Tuning a minibinder against a YraN family protein

The target was a YraN family protein from Veillonella montpellierensis.

Target sequence: MDSKLFNKRWLGQHGEEKAVSYLIKKGYHILSTNYTCPFGEIDIIAMIDEMIVFVEVKTRTSIRYGIPIEAVNWKKRQHIKKTAFHYIDQEGLYDRNIRFDVIAIVVHDDDSYDIEHYEMCF

Starting binder: MKKKTVEERVAEARRELREASPEEKERVHEAEREELEKIVAAPDVSAEAVEALVDEPNLPIRLRLAALLFLQMLEPPDPEDQ

Structure prediction before any mutation:
Amino acid sequence: MDSKLFNKRWLGQHGEEKAVSYLIKKGYHILSTNYTCPFGEIDIIAMIDEMIVFVEVKTRTSIRYGIPIEAVNWKKRQHIKKTAFHYIDQEGLYDRNIRFDVIAIVVHDDDSYDIEHYEMCF
Amino acid sequence: MKKKTVEERVAEARRELREASPEEKERVHEAEREELEKIVAAPDVSAEAVEALVDEPNLPIRLRLAALLFLQMLEPPDPEDQ
Repeated sequence: MDSKLFNKRWLGQHGEEKAVSYLIKKGYHILSTNYTCPFGEIDIIAMIDEMIVFVEVKTRTSIRYGIPIEAVNWKKRQHIKKTAFHYIDQEGLYDRNIRFDVIAIVVHDDDSYDIEHYEMCF
Repeated sequence: MKKKTVEERVAEARRELREASPEEKERVHEAEREELEKIVAAPDVSAEAVEALVDEPNLPIRLRLAALLFLQMLEPPDPEDQ
């Protein structure tokens, strides 16, 4: 029981770190991590080719062959969008294109993992 | 003749901002900025309230663009169990 609970916390903490490393290797510049405002939180804010990319990181320990990762529900998308708007307004980035991505970290029973990056997911 | 989409209005506002004088780029109406922040913070965001703000005469271009960008982000609720 406790090891399963620790694995969830470990996956949450390490999933974001893996996503950051993945994005950097792909040529993204990290602008912020764990950006928080009264409207909500965004896991990673990054930039590539002058585009601002808001990234939601999902960490799963499930083996779901043939089943895609669950979509971010509307309520969470609204919180992410309000938070992204707060960031754009605070930083004055009104002239930049933006994109909302999801990065899924799928951890397997042997502690190996796969990264799936869904560009323009919502 | 044809009603402009939010996307077209955003593109126009961006062009206007790029071409605006330094004075216009720095113009701020604090009361209208606070109004936008309240609209964004509302649990049930009103698209009508955002549209009304966008249509105010003499609104600073930065603030109009901000409001248009937020309006562009809004989407109807998913048809989930109610």

Nothing was measured in a lab; every structure and outcome here was computed.

The first variant was V40I+A41Y+A42V+A66S. Binder Val40 lay against target Phe39, Lys82 and Phe85, Ala41 against Phe39, and Ala66 against Phe85 and Tyr94, while the backbones of Val40 and Ala42 hydrogen-bonded to Lys82. After these substitutions, the binder was predicted to hold the target more loosely than the starting design, which remained the current lead. No reliable pose emerged, but larger side chains may have crowded the patch around target Phe39.

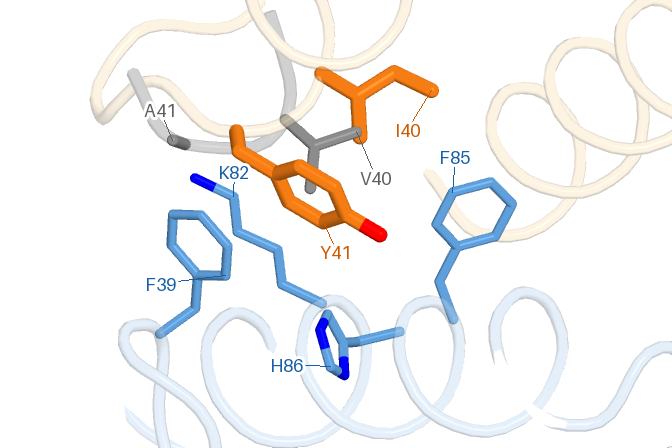
V40I and A41Y near target Phe39, Lys82, Phe85 and His86, with old side chains gray, new ones orange and target residues blue. Throughout, dashed lines are the polar contacts of just the one model drawn; the text goes by what most predictions agree on, which may be fewer bonds.

In P43L+L69F, binder Pro43 had grazed target Lys82, and Leu69 had rested on target Tyr94. The variant behaved as a compromised binder in the prediction. Its placement was uncertain, so the cause could only be guessed: a loop loosened by losing proline, or a ring too bulky for leucine's space.

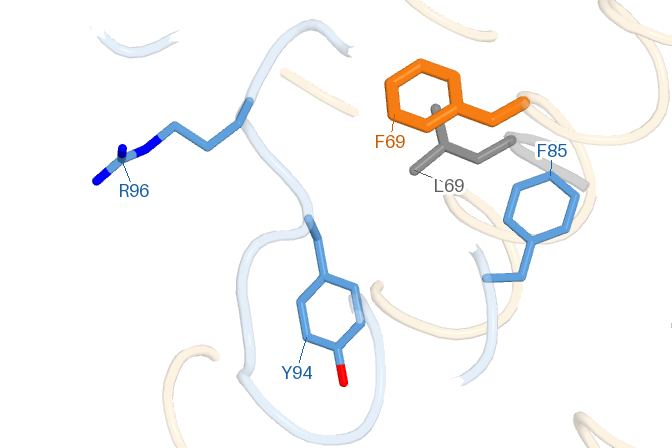
L69F beside target Phe85, Tyr94 and Arg96.

F70W+P76F+D78Q+E80N altered the binder's tail end. Phe70 had contacted target Lys82 and Phe85, Pro76 had a backbone hydrogen bond to target Trp74, and Asp78 had touched Trp74 and paired with target Arg77. Glu80 had no lasting partner. Modelled binding dropped sharply, and no dependable pose was found. Tryptophan may have been too large at 70, and glutamine could not keep aspartate's salt bridge.

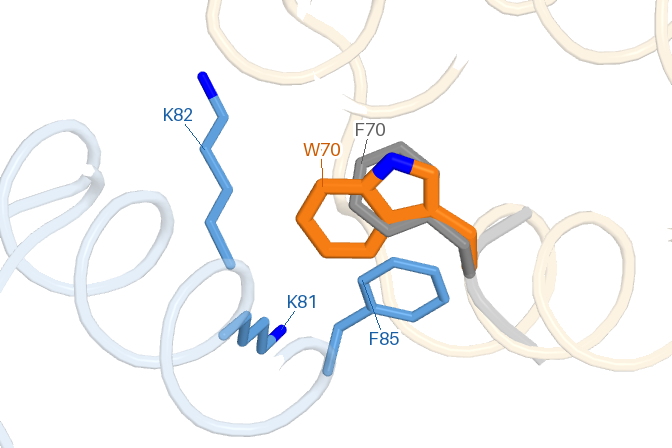
F70W with target Lys81, Lys82 and Phe85.

A66S+E75P+P77F+E80W revisited binder Ala66, on target Phe85 and Tyr94, and the unengaged Glu80. Binder Glu75 and Pro77 had both touched target Trp74, with Glu75 also hydrogen-bonding to it and forming salt bridges with target Arg77 and Lys81. Taken as a whole, this variant was expected to bind far less tightly than the current lead. It had no trustworthy pose. Removing an acid beside basic target residues and putting a hydroxyl against aromatic rings were both plausible costs.

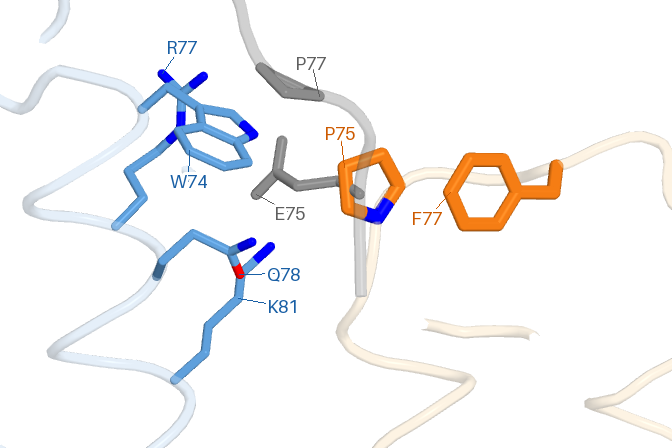
E75P and P77F near target Trp74, Arg77, Gln78 and Lys81.

R33N+V40Y+A41W+A42D replaced binder Arg33, the salt-bridge partner of target Asp89, and the small residues at 40 to 42 that met target Phe39, Lys82 and Phe85. The prediction was that this left the binder much weaker, with no settled position on the target. Asparagine lacked the charge to pair with Asp89, and the result again suggested little room at 40 and 41.

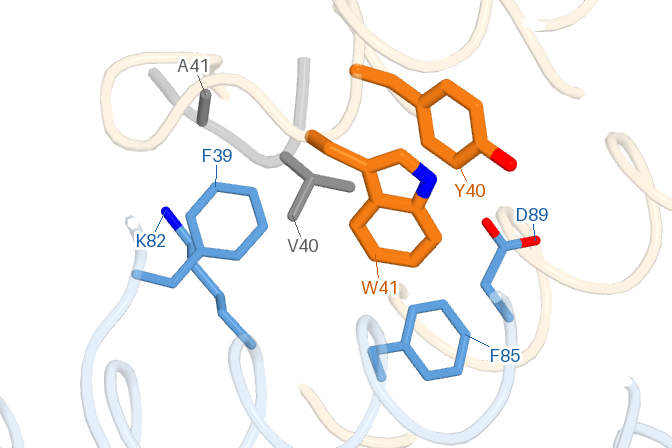
V40Y and A41W among target Phe39, Lys82, Phe85 and Asp89.

In R14N+M73N, binder Arg14 had hydrogen-bonded to the backbone of target Tyr94 and Arg96. Binder Met73 had nestled against target Lys81, Phe85 and Ile98, with a backbone hydrogen bond to Lys81. With these substitutions, the binder was expected to bind far less tightly. It could not be placed reliably. Short, polar asparagine probably offered neither arginine's reach nor methionine's nonpolar surface.

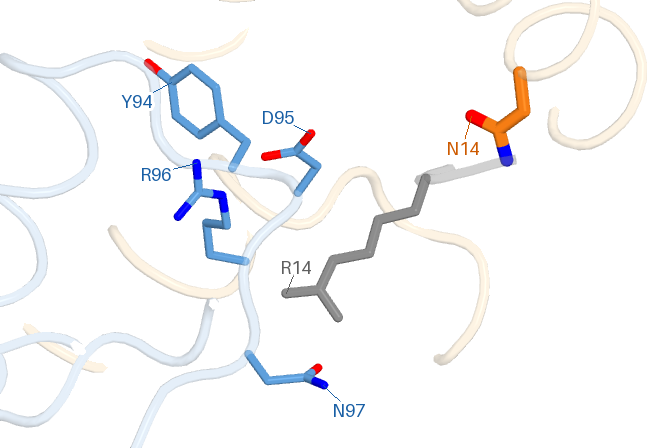
R14N laid onto the earlier design's pose, with target Tyr94, Asp95, Arg96 and Asn97.

A41Q+L69E changed binder Ala41, on target Phe39, and Leu69, on target Tyr94. Afterward, the binder's predicted hold was much looser than the current lead's. No credible pose was available, but both substitutions put polar groups where nonpolar ones had covered aromatic rings, and burying a charge is generally costly.

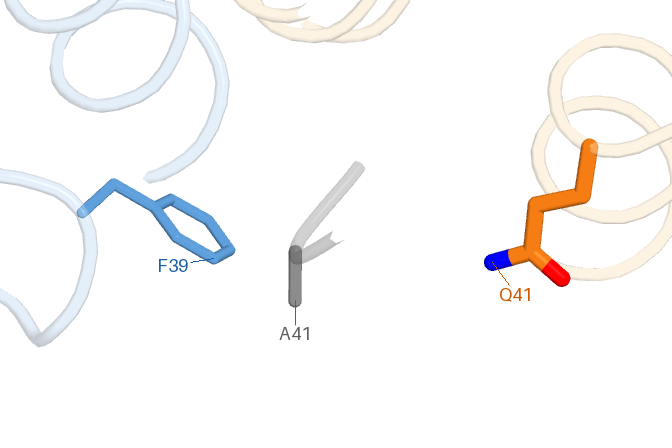
A41Q laid onto the earlier design's pose, beside target Phe39.

A66L+P76R+E80I involved binder Ala66, on target Phe85 and Tyr94; Pro76, whose backbone bonded to target Trp74; and the partnerless Glu80. The variant behaved as an improved binder in the model and became the current lead. Leu66 kept alanine's partners and also reached target Asp89. Arg76 hydrogen-bonded to the backbone of target Met120 and Cys121 and lay against Phe122, while Ile80 made no steady contact. Elsewhere, binder Arg62 met target Tyr94, and binder Glu75 lost its hydrogen bond and salt bridges. Fuller packing at 66 and new anchoring at 76 may have outweighed those losses, though neither was tested alone.

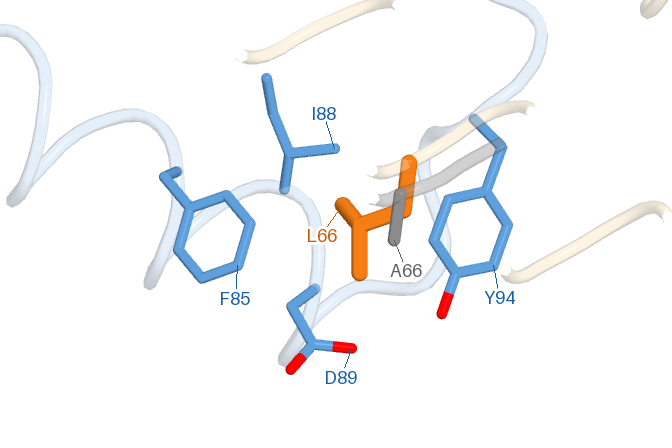
A66L with target Phe85, Ile88, Asp89 and Tyr94.

R62E+L65E+L66A+R76L replaced binder Arg62, Leu65 and Leu66, all in contact with target Tyr94, and Arg76, which reached target Met120, Cys121 and Phe122. Computed binding fell steeply, and the pose became unreliable. Adding acids while shrinking residue 66 probably stripped nonpolar cover from Tyr94 and brought negative charge near target Asp89 and Asp95.

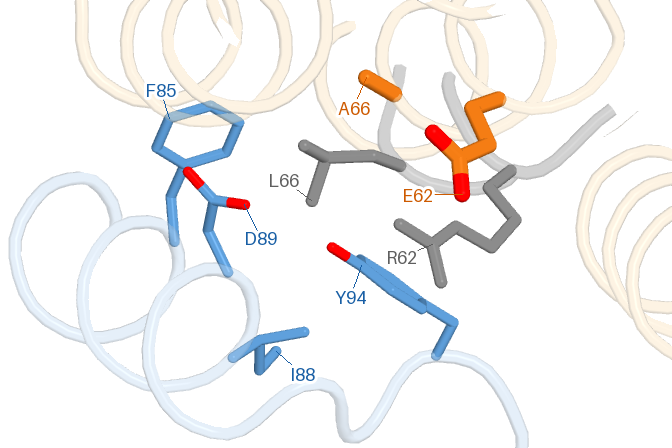
L66A and R62E laid onto the earlier design's pose, with target Phe85, Ile88, Asp89 and Tyr94.

In R33K+L65W, binder Arg33 had paired with target Asp89, and Leu65 had leaned on target Tyr94. Taken together, the pair was predicted to bind far less tightly than the current lead. Lys33 kept the charge but not the salt bridge. Trp65 touched target Ile88, Tyr94 and Asp95, yet binder Arg14 lost its hydrogen bonds to the target backbone, and binder Leu69 moved from Tyr94 to Ile98. The large ring may have gained contacts by displacing more useful ones.

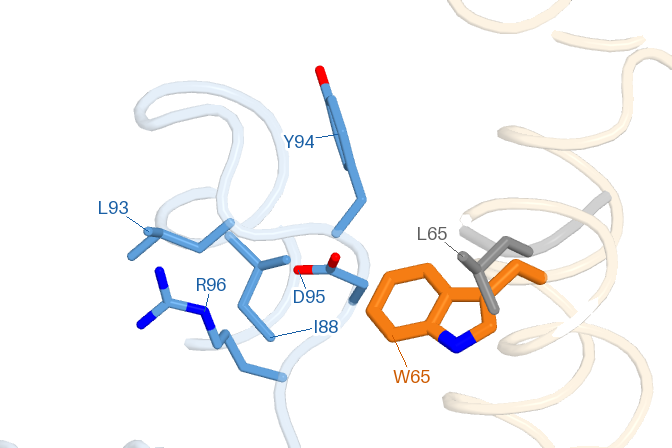
L65W among target Ile88, Leu93, Tyr94, Asp95 and Arg96.

L36R+V45A changed binder Leu36, which covered part of target Phe85, and Val45, which brushed target Lys82. By the model's estimate, this left the binder attached much more weakly. Arg36 formed a salt bridge with target Asp89, but binder Arg33 lost its own, and Val40 lost its hydrogen bond to Lys82. Ala45 had no stable contact. Arginine seemed merely to take over an existing charge pair while abandoning Phe85.

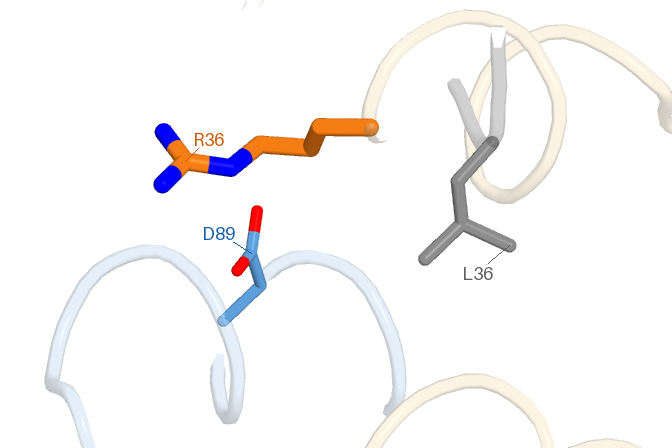
L36R and target Asp89, with the old binder laid onto the new pose.

R14Q+L65N+L74I+R76L began from binder Arg14, by now engaging target Tyr94, Asp95, Arg96 and Asn97; Leu65, on Tyr94; Leu74, at the fringe of target Gln78; and Arg76, on target Met120 to Phe122. With these substitutions, the binder was expected to bind less tightly. Gln14 retained the Asp95 contact and the bond to Arg96's backbone, but lost those to Tyr94 and Asn97. Asn65 only skimmed Tyr94, Ile74 only skimmed target Lys81, and Leu76 disengaged. The loss was probably spread over several positions.

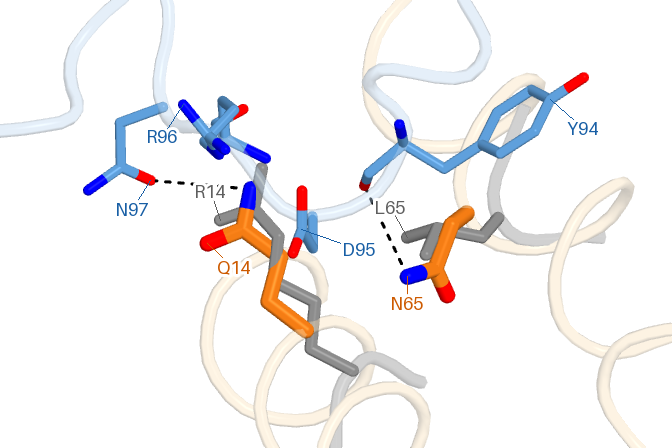
R14Q and L65N near target Tyr94, Asp95, Arg96 and Asn97.

In H29S+R62K, binder His29 had no regular target contact, and Arg62 lay against target Tyr94. After these substitutions, the binder was predicted to hold on more tightly, and the variant became the current lead. Ser29 stayed clear of the target and Lys62 still met Tyr94, so the contacts did not explain the gain.

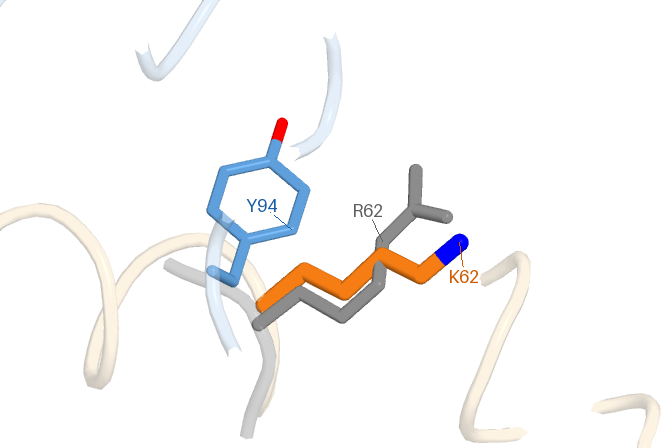
R62K beside target Tyr94.

R14L+P43R+L65S replaced binder Arg14, bonded to the target's loop from Tyr94 to Asn97; Pro43, just touching target Lys82; and Leu65, on Tyr94. In the prediction it behaved as a severely compromised binder, without a dependable pose. Leucine's side chain cannot form hydrogen bonds and serine offers little packing surface, so the grip on that loop probably suffered.

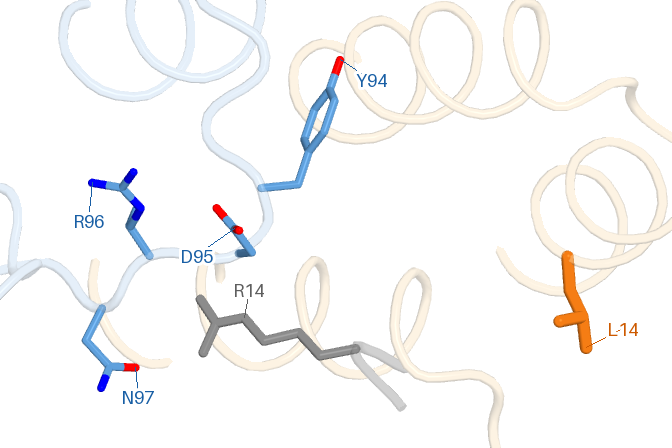
R14L laid onto the earlier design's pose, with target Tyr94, Asp95, Arg96 and Asn97.

In L65K+M73Y+D81E, binder Leu65 had contacted target Tyr94, Met73 had sat among target Lys81, Ala84, Ile98 and Phe100, and Asp81 had been unengaged. Modelled binding dropped sharply. The pose shifted: Tyr73 touched target Lys81, Phe100 and Phe122 but left Ala84 and Ile98, Lys65 hydrogen-bonded to Tyr94's backbone, and Glu81 grazed target Arg77. Binder Arg14 lost its hold on Asp95 and Arg96's backbone, and Val40 left target Phe39. A rigid ring may have fitted poorly where methionine could bend, though the loss of Leu65 could also have been responsible.

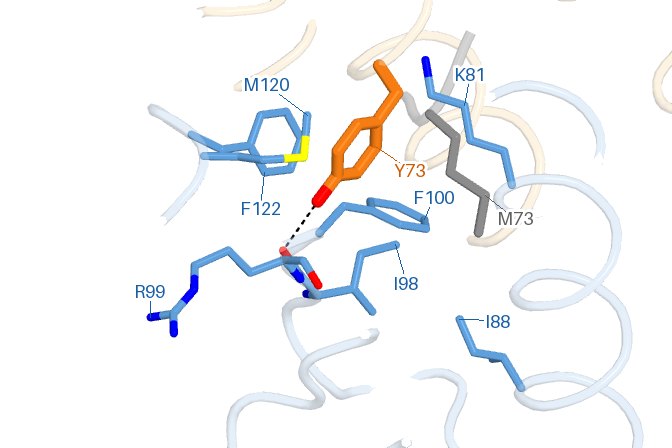
M73Y with target Lys81, Ile88, Ile98, Arg99, Phe100, Met120 and Phe122.

In E32H+E35K+E37D+P77E, binder Glu37 had sat near the like-charged target Asp89, while Glu32, Glu35 and, by this stage, Pro77 had no steady partners. Taken as a set, these substitutions were predicted to bind more tightly, giving a new current lead. Binder Glu77 lay against target Trp74 and Arg77 and formed salt bridges with Arg77 and Lys81, while binder Asp78 gave up its bridge to Arg77. His32, Lys35 and Asp37 made no lasting contacts, and binder Met73 regained target Phe85. Better charge pairing at 77 and less repulsion at 37 were both plausible contributors.

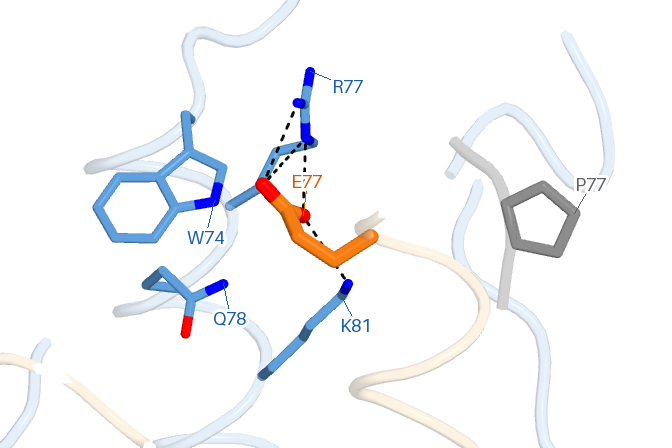
P77E near target Trp74, Arg77, Gln78 and Lys81, with the old binder laid onto the new pose.

V6A+I80E changed binder Val6 and Ile80, neither in steady contact with the target. The prediction left the binder attached about as tightly, and the current lead was kept. The new residues also stayed off the interface, which probably explained the indifference.

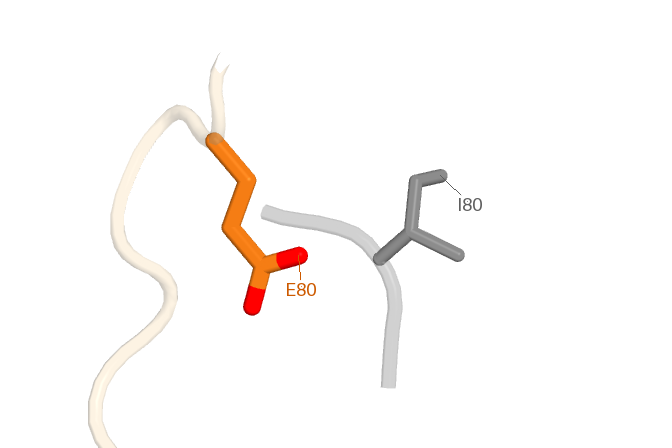
I80E with the old binder laid onto the new pose and no target residue close enough to draw.

The best design carried H29S+E32H+E35K+E37D+R62K+A66L+P76R+P77E+E80I. It had a confidently modelled interface and was predicted to bind far better than the start.

Final binder: MKKKTVEERVAEARRELREASPEEKERVSEAHREKLDKIVAAPDVSAEAVEALVDEPNLPIKLRLLALLFLQMLEREDPIDQ

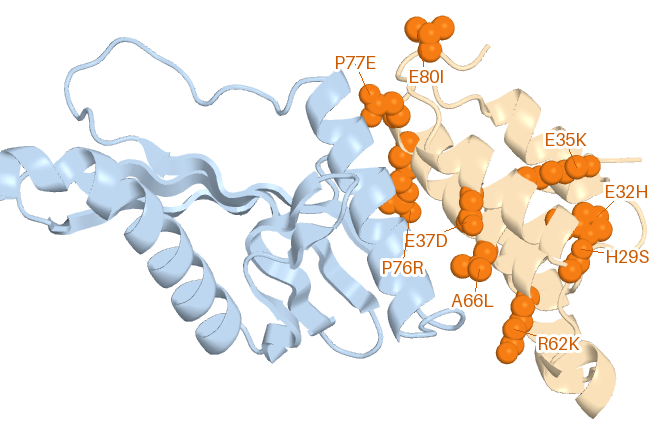
The final complex, with the target pale blue, the binder pale orange and side chains differing from the start as orange spheres.

The predictions favored a close-fitting nonpolar core over target Phe85 and Tyr94, built from binder leucines at 36, 65, 66 and 69 and Phe70. Lys62 added cover for Tyr94, and flexible Met73 reached Ala84, Ile98 and Phe100. Near target Phe39 and Lys82, they favored small residues: Val40, Ala41 and Ala42.

Around that core, they favored arginine at 14 for the target's loop from Tyr94 to Asn97, arginine at 33 for Asp89, and glutamate at 77 facing target Arg77 and Lys81. Arg76 arrived in an improved variant, but its contacts did not persist in the final model.

The predictions disfavored aromatic bulk at 40, 41, 65, 69, 70 and 73, polar or charged replacements for the core leucines, and substitutions for Arg14 or Arg33, even similar ones. Because every variant combined substitutions, these preferences remain inferences about individual positions.